Our target is the flagellar biosynthesis protein FlgN from Natroniella.

Target sequence: MLKSEEEKIEQLKKQVDLYQELVELVEEEQELLKQGQQTVELKDEQREIRDEIAGIDLKFNLSQGDKLKLMAQSDDEKLKQLKPTLQKLYDLEKENQELVTSD

Starting minibinder sequence: PSIENLSKKQKELLAGALQALVMAKVILKSDYSPLYKKVRLKSLVSEEMYDFVKKNFPEEMEKFEKIMEEVDKMLQ

Structure prediction before any mutation:
């Protein structure tokens, strides 16, 4: 039980790292889209990261409420990055979808 | 419930839910795996936002729930 919570905290921190890496790749994708260039290899790299993120959620059953509880218990600086990282990702995805549909 | 009678926090919860619905549609249309779509949809909504909006504006939360159900069908 206690060791299980420590493992969930470590996996959530890994998930934050994966989201941060994903943001960087999606930013690179946005630049390619603005230049009208193809994005296939970059999308493949993103897919691998998304699979790891989803695998963590599935294996550890991490709900949004579970994540918020673990973050409150941990006081970890990495975990504080989850919300702004996800917000950046949302903005990029929305912008990129608009770039694809407008051209 | 009337929007003009909501507190500032309650208006922020409603606005967050409406933005979450916009993002849920973006996620649903993506080429992401169904499992990743579910992970991302769950991250859009907090318990506080869900409870408030479901009670006071159920039609809006039902739209989000239908998208979640669509993704759940992809996982079955």
């Amino acid at each position: 039980m206690l060791k299980s919570e420590e493992e969930k905290i470590e996996q959530l921190k890994k998930q934050v790292d994966l989201y941060q890496e994903l943001v960087e790749l999606v930013e690179e994708e946005q630049e390619l889209l603005k230049q009208g260039q193809q994005t296939v290899e970059l999308k493949d790299e993103q897919r691998e990261i998304r699979d790891e993120i989803a695998g963590i959620d599935l294996k550890f059953n991490l709900s949004q409420g579970d994540k918020l509880k673990l973050m409150a218990q941990s006081d970890d600086e990495k975990l504080k990055q989850l919300k702004p990282t996800l917000q950046k990702l949302y903005d990029l995805e929305k912008e990129n979808q608009e770039l694809v549909t407008s051209d | 419930p009337s929007i003009e009678n909501l507190s500032k926090k309650q208006k922020e919860l409603l606005a967050g839910a409406l933005q979450a619905l916009v993002m849920a549609k973006v996620i649903l249309k993506s080429d992401y795996s169904p499992l990743y779509k579910k992970v991302r949809l769950k991250s859009l909504v907090s318990e506080e936002m869900y409870d408030f909006v479901k009670k006071n504006f159920p039609e809006e939360m039902e739209k989000f729930e239908k998208i979640m159900e669509e993704v759940d069908k992809m996982l079955q």

Every structure and every change in binding we discuss is a computed prediction, not a measurement.

We begin with K42A, in the binder's second helix, where Lys42 only grazes the target's Gln64. The modelled interface improves, and this candidate becomes the parent, the design that further mutations build on and are compared with. Ala42 has equally little contact with Gln64, so the contacts don't explain the gain.

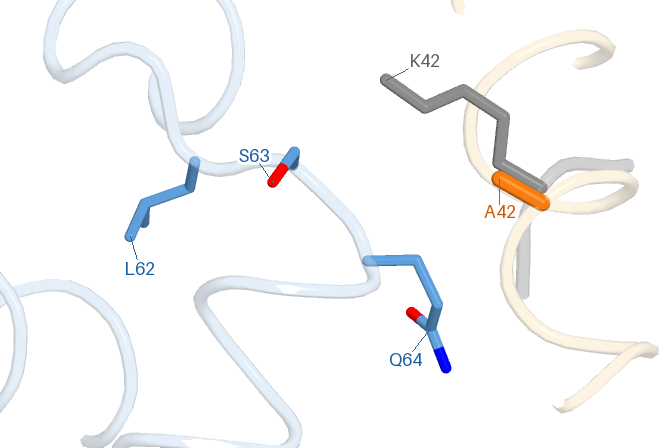
K42A beside target Leu62, Ser63 and Gln64, with the old side chain gray, the new one orange and target residues blue. The close-ups each come from a single predicted structure, whose polar contacts are dashed; a bond that most other predictions lack is treated as absent in the text.

On the same helix, consider R40K. Arg40 lies against the target's Tyr19, Leu89 and Tyr90 and forms a salt bridge with its Glu93. This candidate is predicted to bind far worse and cannot be placed reliably on the target. Lysine keeps the positive charge, so the site probably also depends on arginine's reach and its flat, hydrogen-bonding guanidinium group.

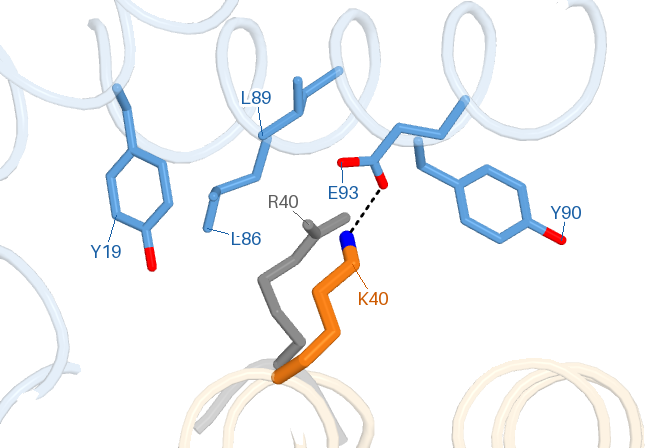
R40K among target Tyr19, Leu86, Leu89, Tyr90 and Glu93.

A42Q takes us back to the alanine that brushes target Gln64. The modelled interface deteriorates, and alanine stays. Gln42 hardly engages Gln64 either, while binder Val22 loses its packing against target Lys94. A long polar side chain here may cost flexibility and earn little in return.

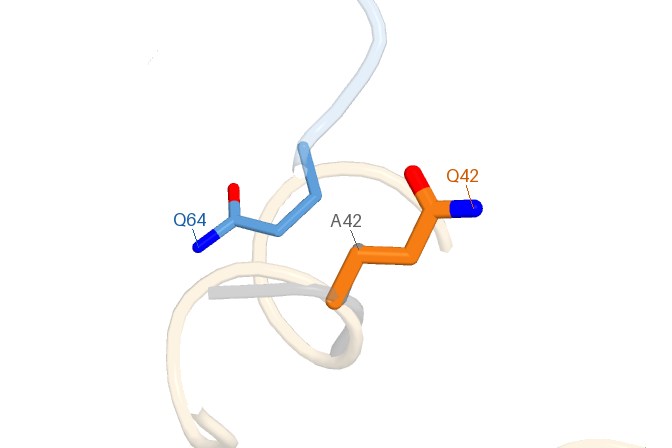
A42Q next to target Gln64.

Now to the first helix and V26L. Val26 nestles against target Glu93, Lys94 and Gln97, with a backbone hydrogen bond to Gln97. Predicted binding is much worse, and no trustworthy bound arrangement emerges. Leucine is only one carbon larger, but it branches farther from the backbone, and this spot may be too snug for that shape.

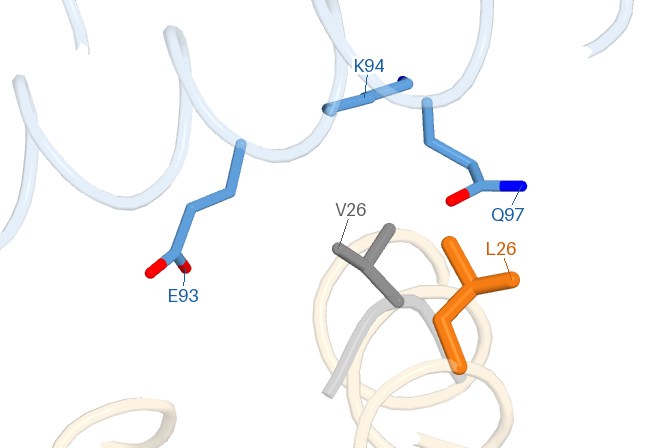
V26L with target Glu93, Lys94 and Gln97.

What about Y36E? Tyr36, in the binder's second helix, rests on target Arg50 and Ile53. The modelled interface deteriorates sharply, leaving the binder's position uncertain. You might expect glutamate to pair with Arg50, but the broad ring, which can cover both isoleucine and the arginine's carbon chain, seems to matter more.

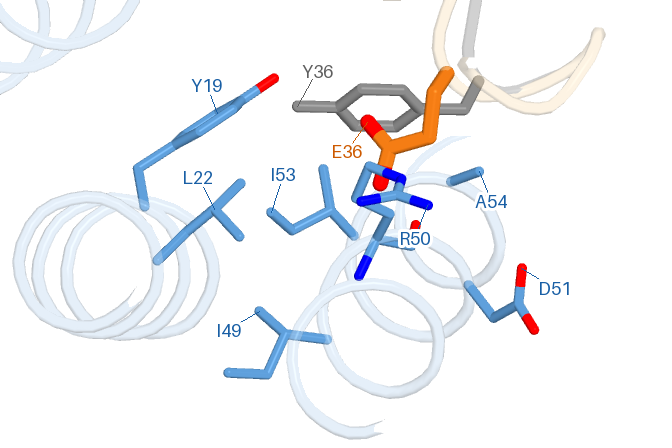
Y36E laid onto the parent's pose, with target residues including Arg50, Ile53 and Ala54.

R40F puts an aromatic ring in place of the arginine that meets target Tyr19, Leu89, Tyr90 and Glu93. The candidate is predicted to bind far worse, with no dependable model of the complex. Phenylalanine could in principle pack among tyrosines, but it cannot form the salt bridge, which suggests that nonpolar bulk alone is insufficient.

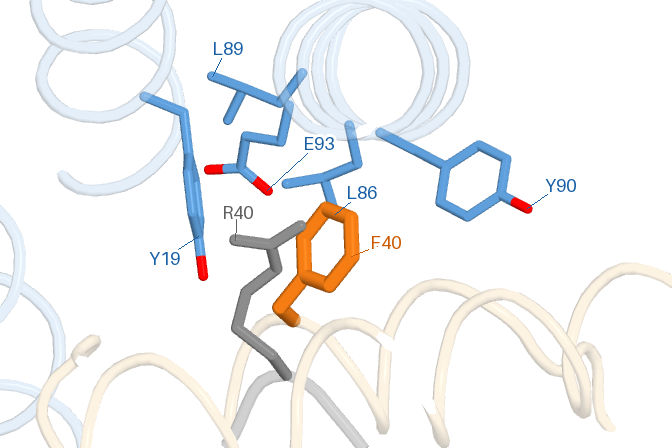
R40F with target Tyr19, Leu86, Leu89, Tyr90 and Glu93.

With L44I we exchange one isomer for another in the second helix, where Leu44 leans on target Tyr90. Predicted binding gets worse. Ile44 still meets Tyr90, so the contacts offer no clear cause. Branching next to the backbone may suit the helix, or the fit against the ring, less well.

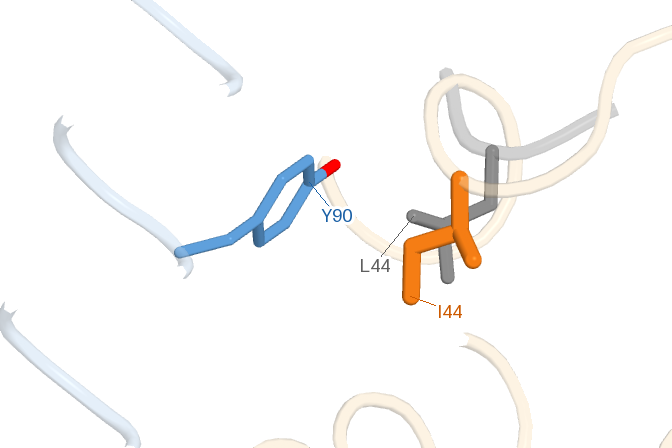
L44I beside target Tyr90.

The mutation I27H alters a first-helix isoleucine that only skims target Glu93. Here the modelled interface deteriorates greatly. His27 does hydrogen-bond to Glu93, and binder Val26 and Ala42 gain packing against target Tyr90 and Gln64, respectively. But Val26 no longer packs against target Glu93 and Lys94, and binder Val22 loses Lys94 too. The new bond apparently comes at the price of more valuable packing.

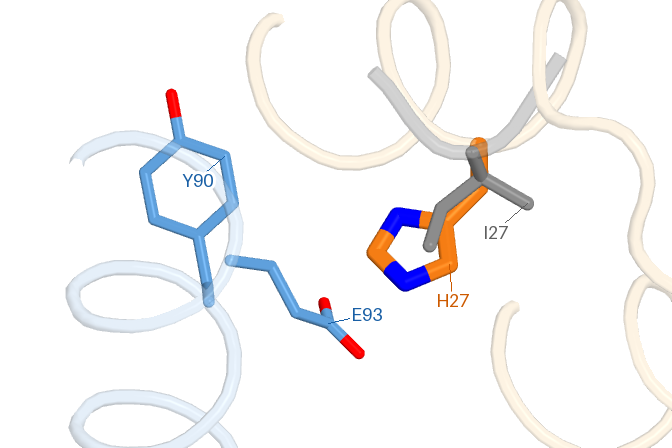
I27H with target Tyr90 and Glu93.

In the loop after the second helix, V45I enlarges a valine that makes glancing contact with target Gln64. The candidate is predicted to bind worse. Ile45 finds no consistent partner, and binder Val22 comes away from target Lys94. The extra bulk may shift how the binder sits, though the link is unclear.

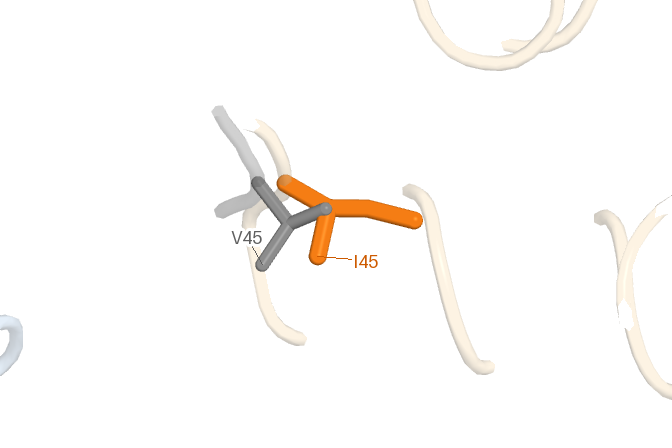
V45I, with no target residue near enough to draw.

Next is K29P, at a first-helix lysine that lies along target Gln97. The modelled interface deteriorates severely, and we have no reliable pose to inspect. Proline lacks the backbone hydrogen that a helix uses for bonding, so it may distort this stretch as well as remove the lysine's contact.

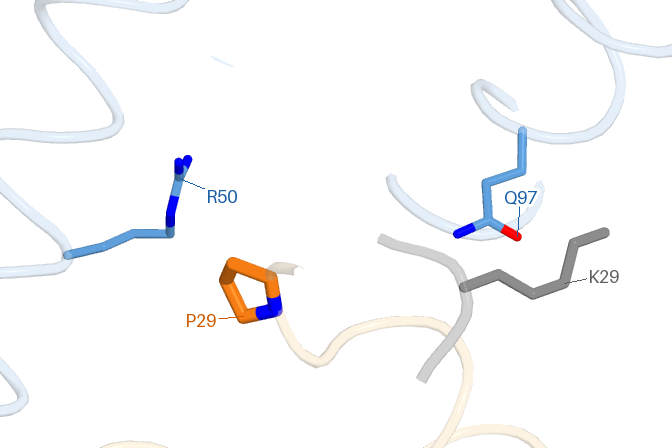
K29P laid onto the parent's pose, near target Arg50 and Gln97.

V39A trims a second-helix valine that sits against target Ala54 and Asp57. Binding is predicted to be much worse, and the binder finds no convincing placement. Alanine is comfortable in helices, so the likelier problem is a gap where valine's methyl groups meet the target in the parent.

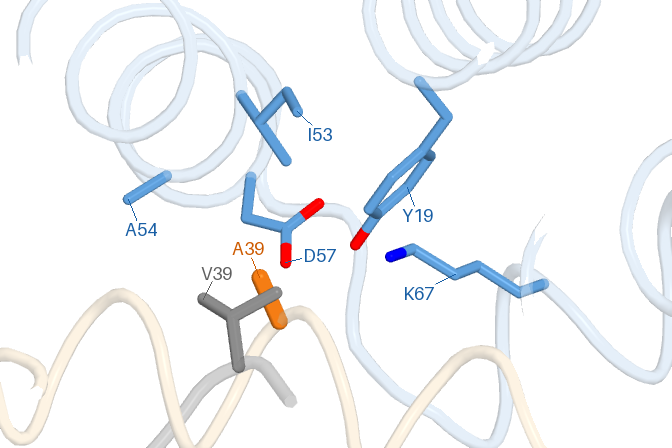
V39A with target Tyr19, Ile53, Ala54, Asp57 and Lys67.

A42N brings a short amide to the alanine at the fringe of target Gln64. This candidate is predicted to bind worse. Binder Asn42 and Val45 each gain a backbone hydrogen bond to Gln64, but binder Val22 loses its hold on target Lys94. Such bonds compete with water and may add little. Alanine outperforms lysine, glutamine and asparagine here, perhaps because it is small and favors the helix.

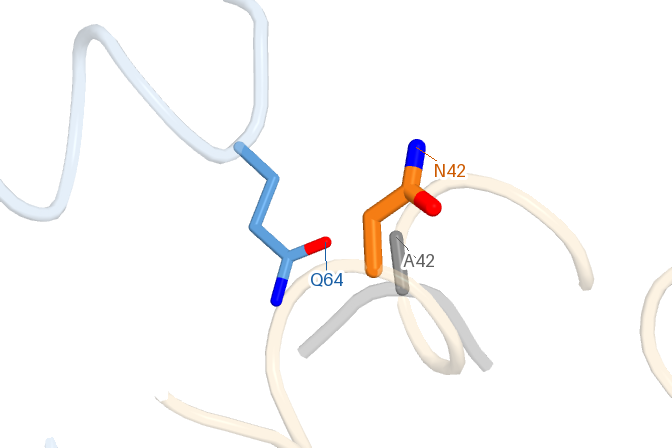
A42N beside target Gln64.

L44G removes the side chain that the binder's Leu44 lays against target Tyr90. We see a large deterioration in the modelled interface, with no well-defined bound position. Glycine probably both uncovers the ring and loosens the helix, which would fit the smaller penalty for isoleucine.

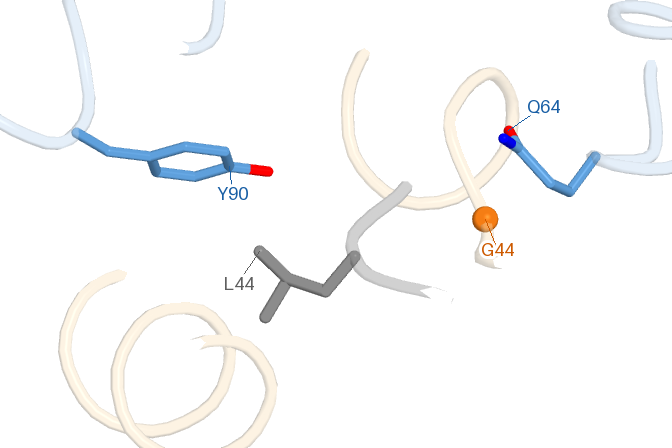
L44G laid onto the parent's pose, with target Gln64 and Tyr90.

R40E reverses the charge of the arginine that pairs with target Glu93 beside Tyr19, Leu89 and Tyr90. Predicted binding is far worse, and the complex cannot be modelled with confidence. Glutamate would likely repel Glu93. Taken with lysine and phenylalanine, it suggests that this site needs arginine's charge and shape together.

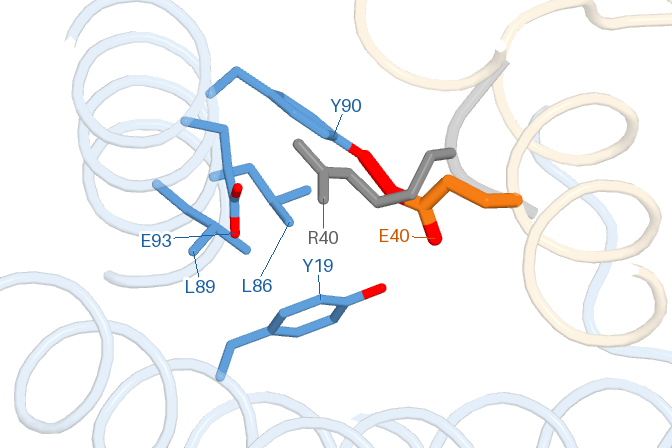
R40E among target Tyr19, Leu86, Leu89, Tyr90 and Glu93.

K29E reverses a charge on the first helix, where Lys29 contacts target Gln97. The modelled interface deteriorates by a wide margin. Glu29 makes no lasting contact, binder Val22 loses its packing with target Lys94, and binder Val26 loses its packing with Glu93 and Lys94. Since helices tolerate glutamate, losing the lysine itself may explain part of the proline result too.

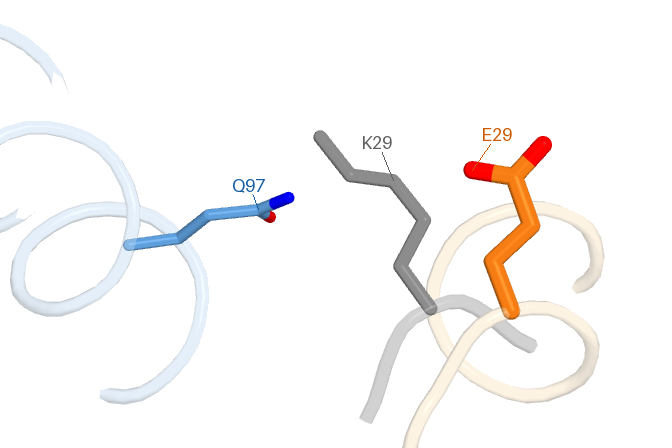
K29E near target Gln97.

Also on the first helix, M23F replaces a methionine that rests against target Tyr90. The candidate is predicted to bind better and becomes the parent. Phe23 keeps the contact with Tyr90, and binder Ile27 now packs there as well. A rigid ring may give the tyrosine a better-shaped surface than flexible methionine does.

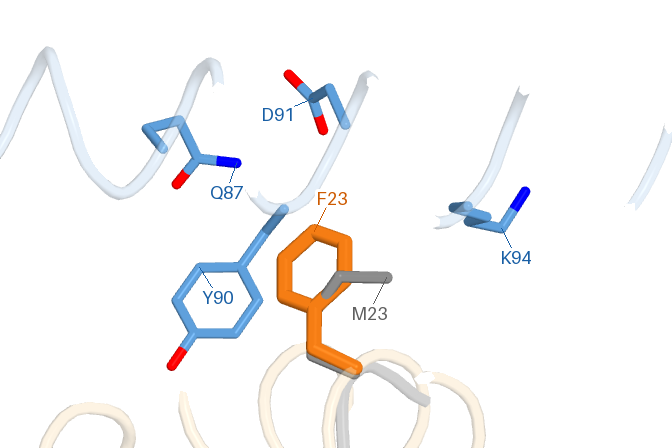
M23F with target Gln87, Tyr90, Asp91 and Lys94.

That candidate, carrying K42A and M23F, is the best overall. It is predicted to bind far better than the starting design, and its interface is modelled with confidence.

Final sequence: PSIENLSKKQKELLAGALQALVFAKVILKSDYSPLYKKVRLASLVSEEMYDFVKKNFPEEMEKFEKIMEEVDKMLQ

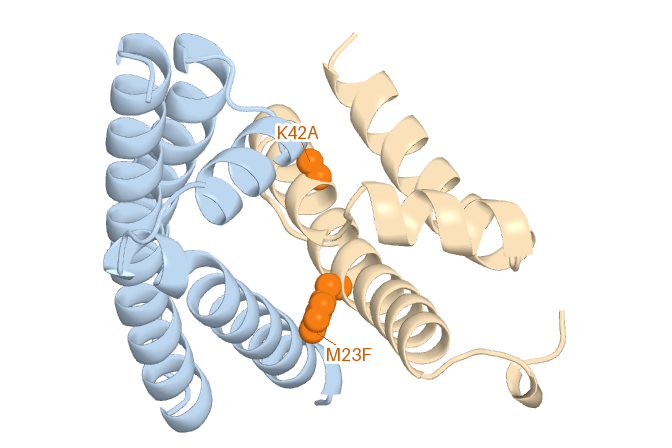
The final complex, with the target pale blue, the binder pale orange and the side chains from M23F and K42A as orange spheres.

So what does FlgN want from a binder? The predictions favor a close-fitting surface around its Tyr90, built from the binder's aromatic Phe23, aliphatic Ile27 and Leu44, and hydrogen-bonding Ser43. They favor arginine at binder position 40, packing against target Tyr19, Leu89 and Tyr90 while pairing with Glu93. On the first helix, they favor compact Val26 against target Glu93, Lys94 and Gln97, and Lys29 along Gln97. On the second, they favor the ring of Tyr36 over target Arg50 and Ile53, Val39 against Ala54 and Asp57, and a small alanine at position 42 on the edge.

Binder Val22, Tyr32 and Leu35 complete the modelled interface, though they, like Ser43, are untested by mutation. The predictions argue against replacing Arg40, stripping away packing side chains, putting proline or glycine into the contacting helices, and introducing glutamate at positions 29 or 36. They also counsel care with seemingly mild swaps among valine, leucine and isoleucine, and they favor keeping existing packing over trading it for a new hydrogen bond.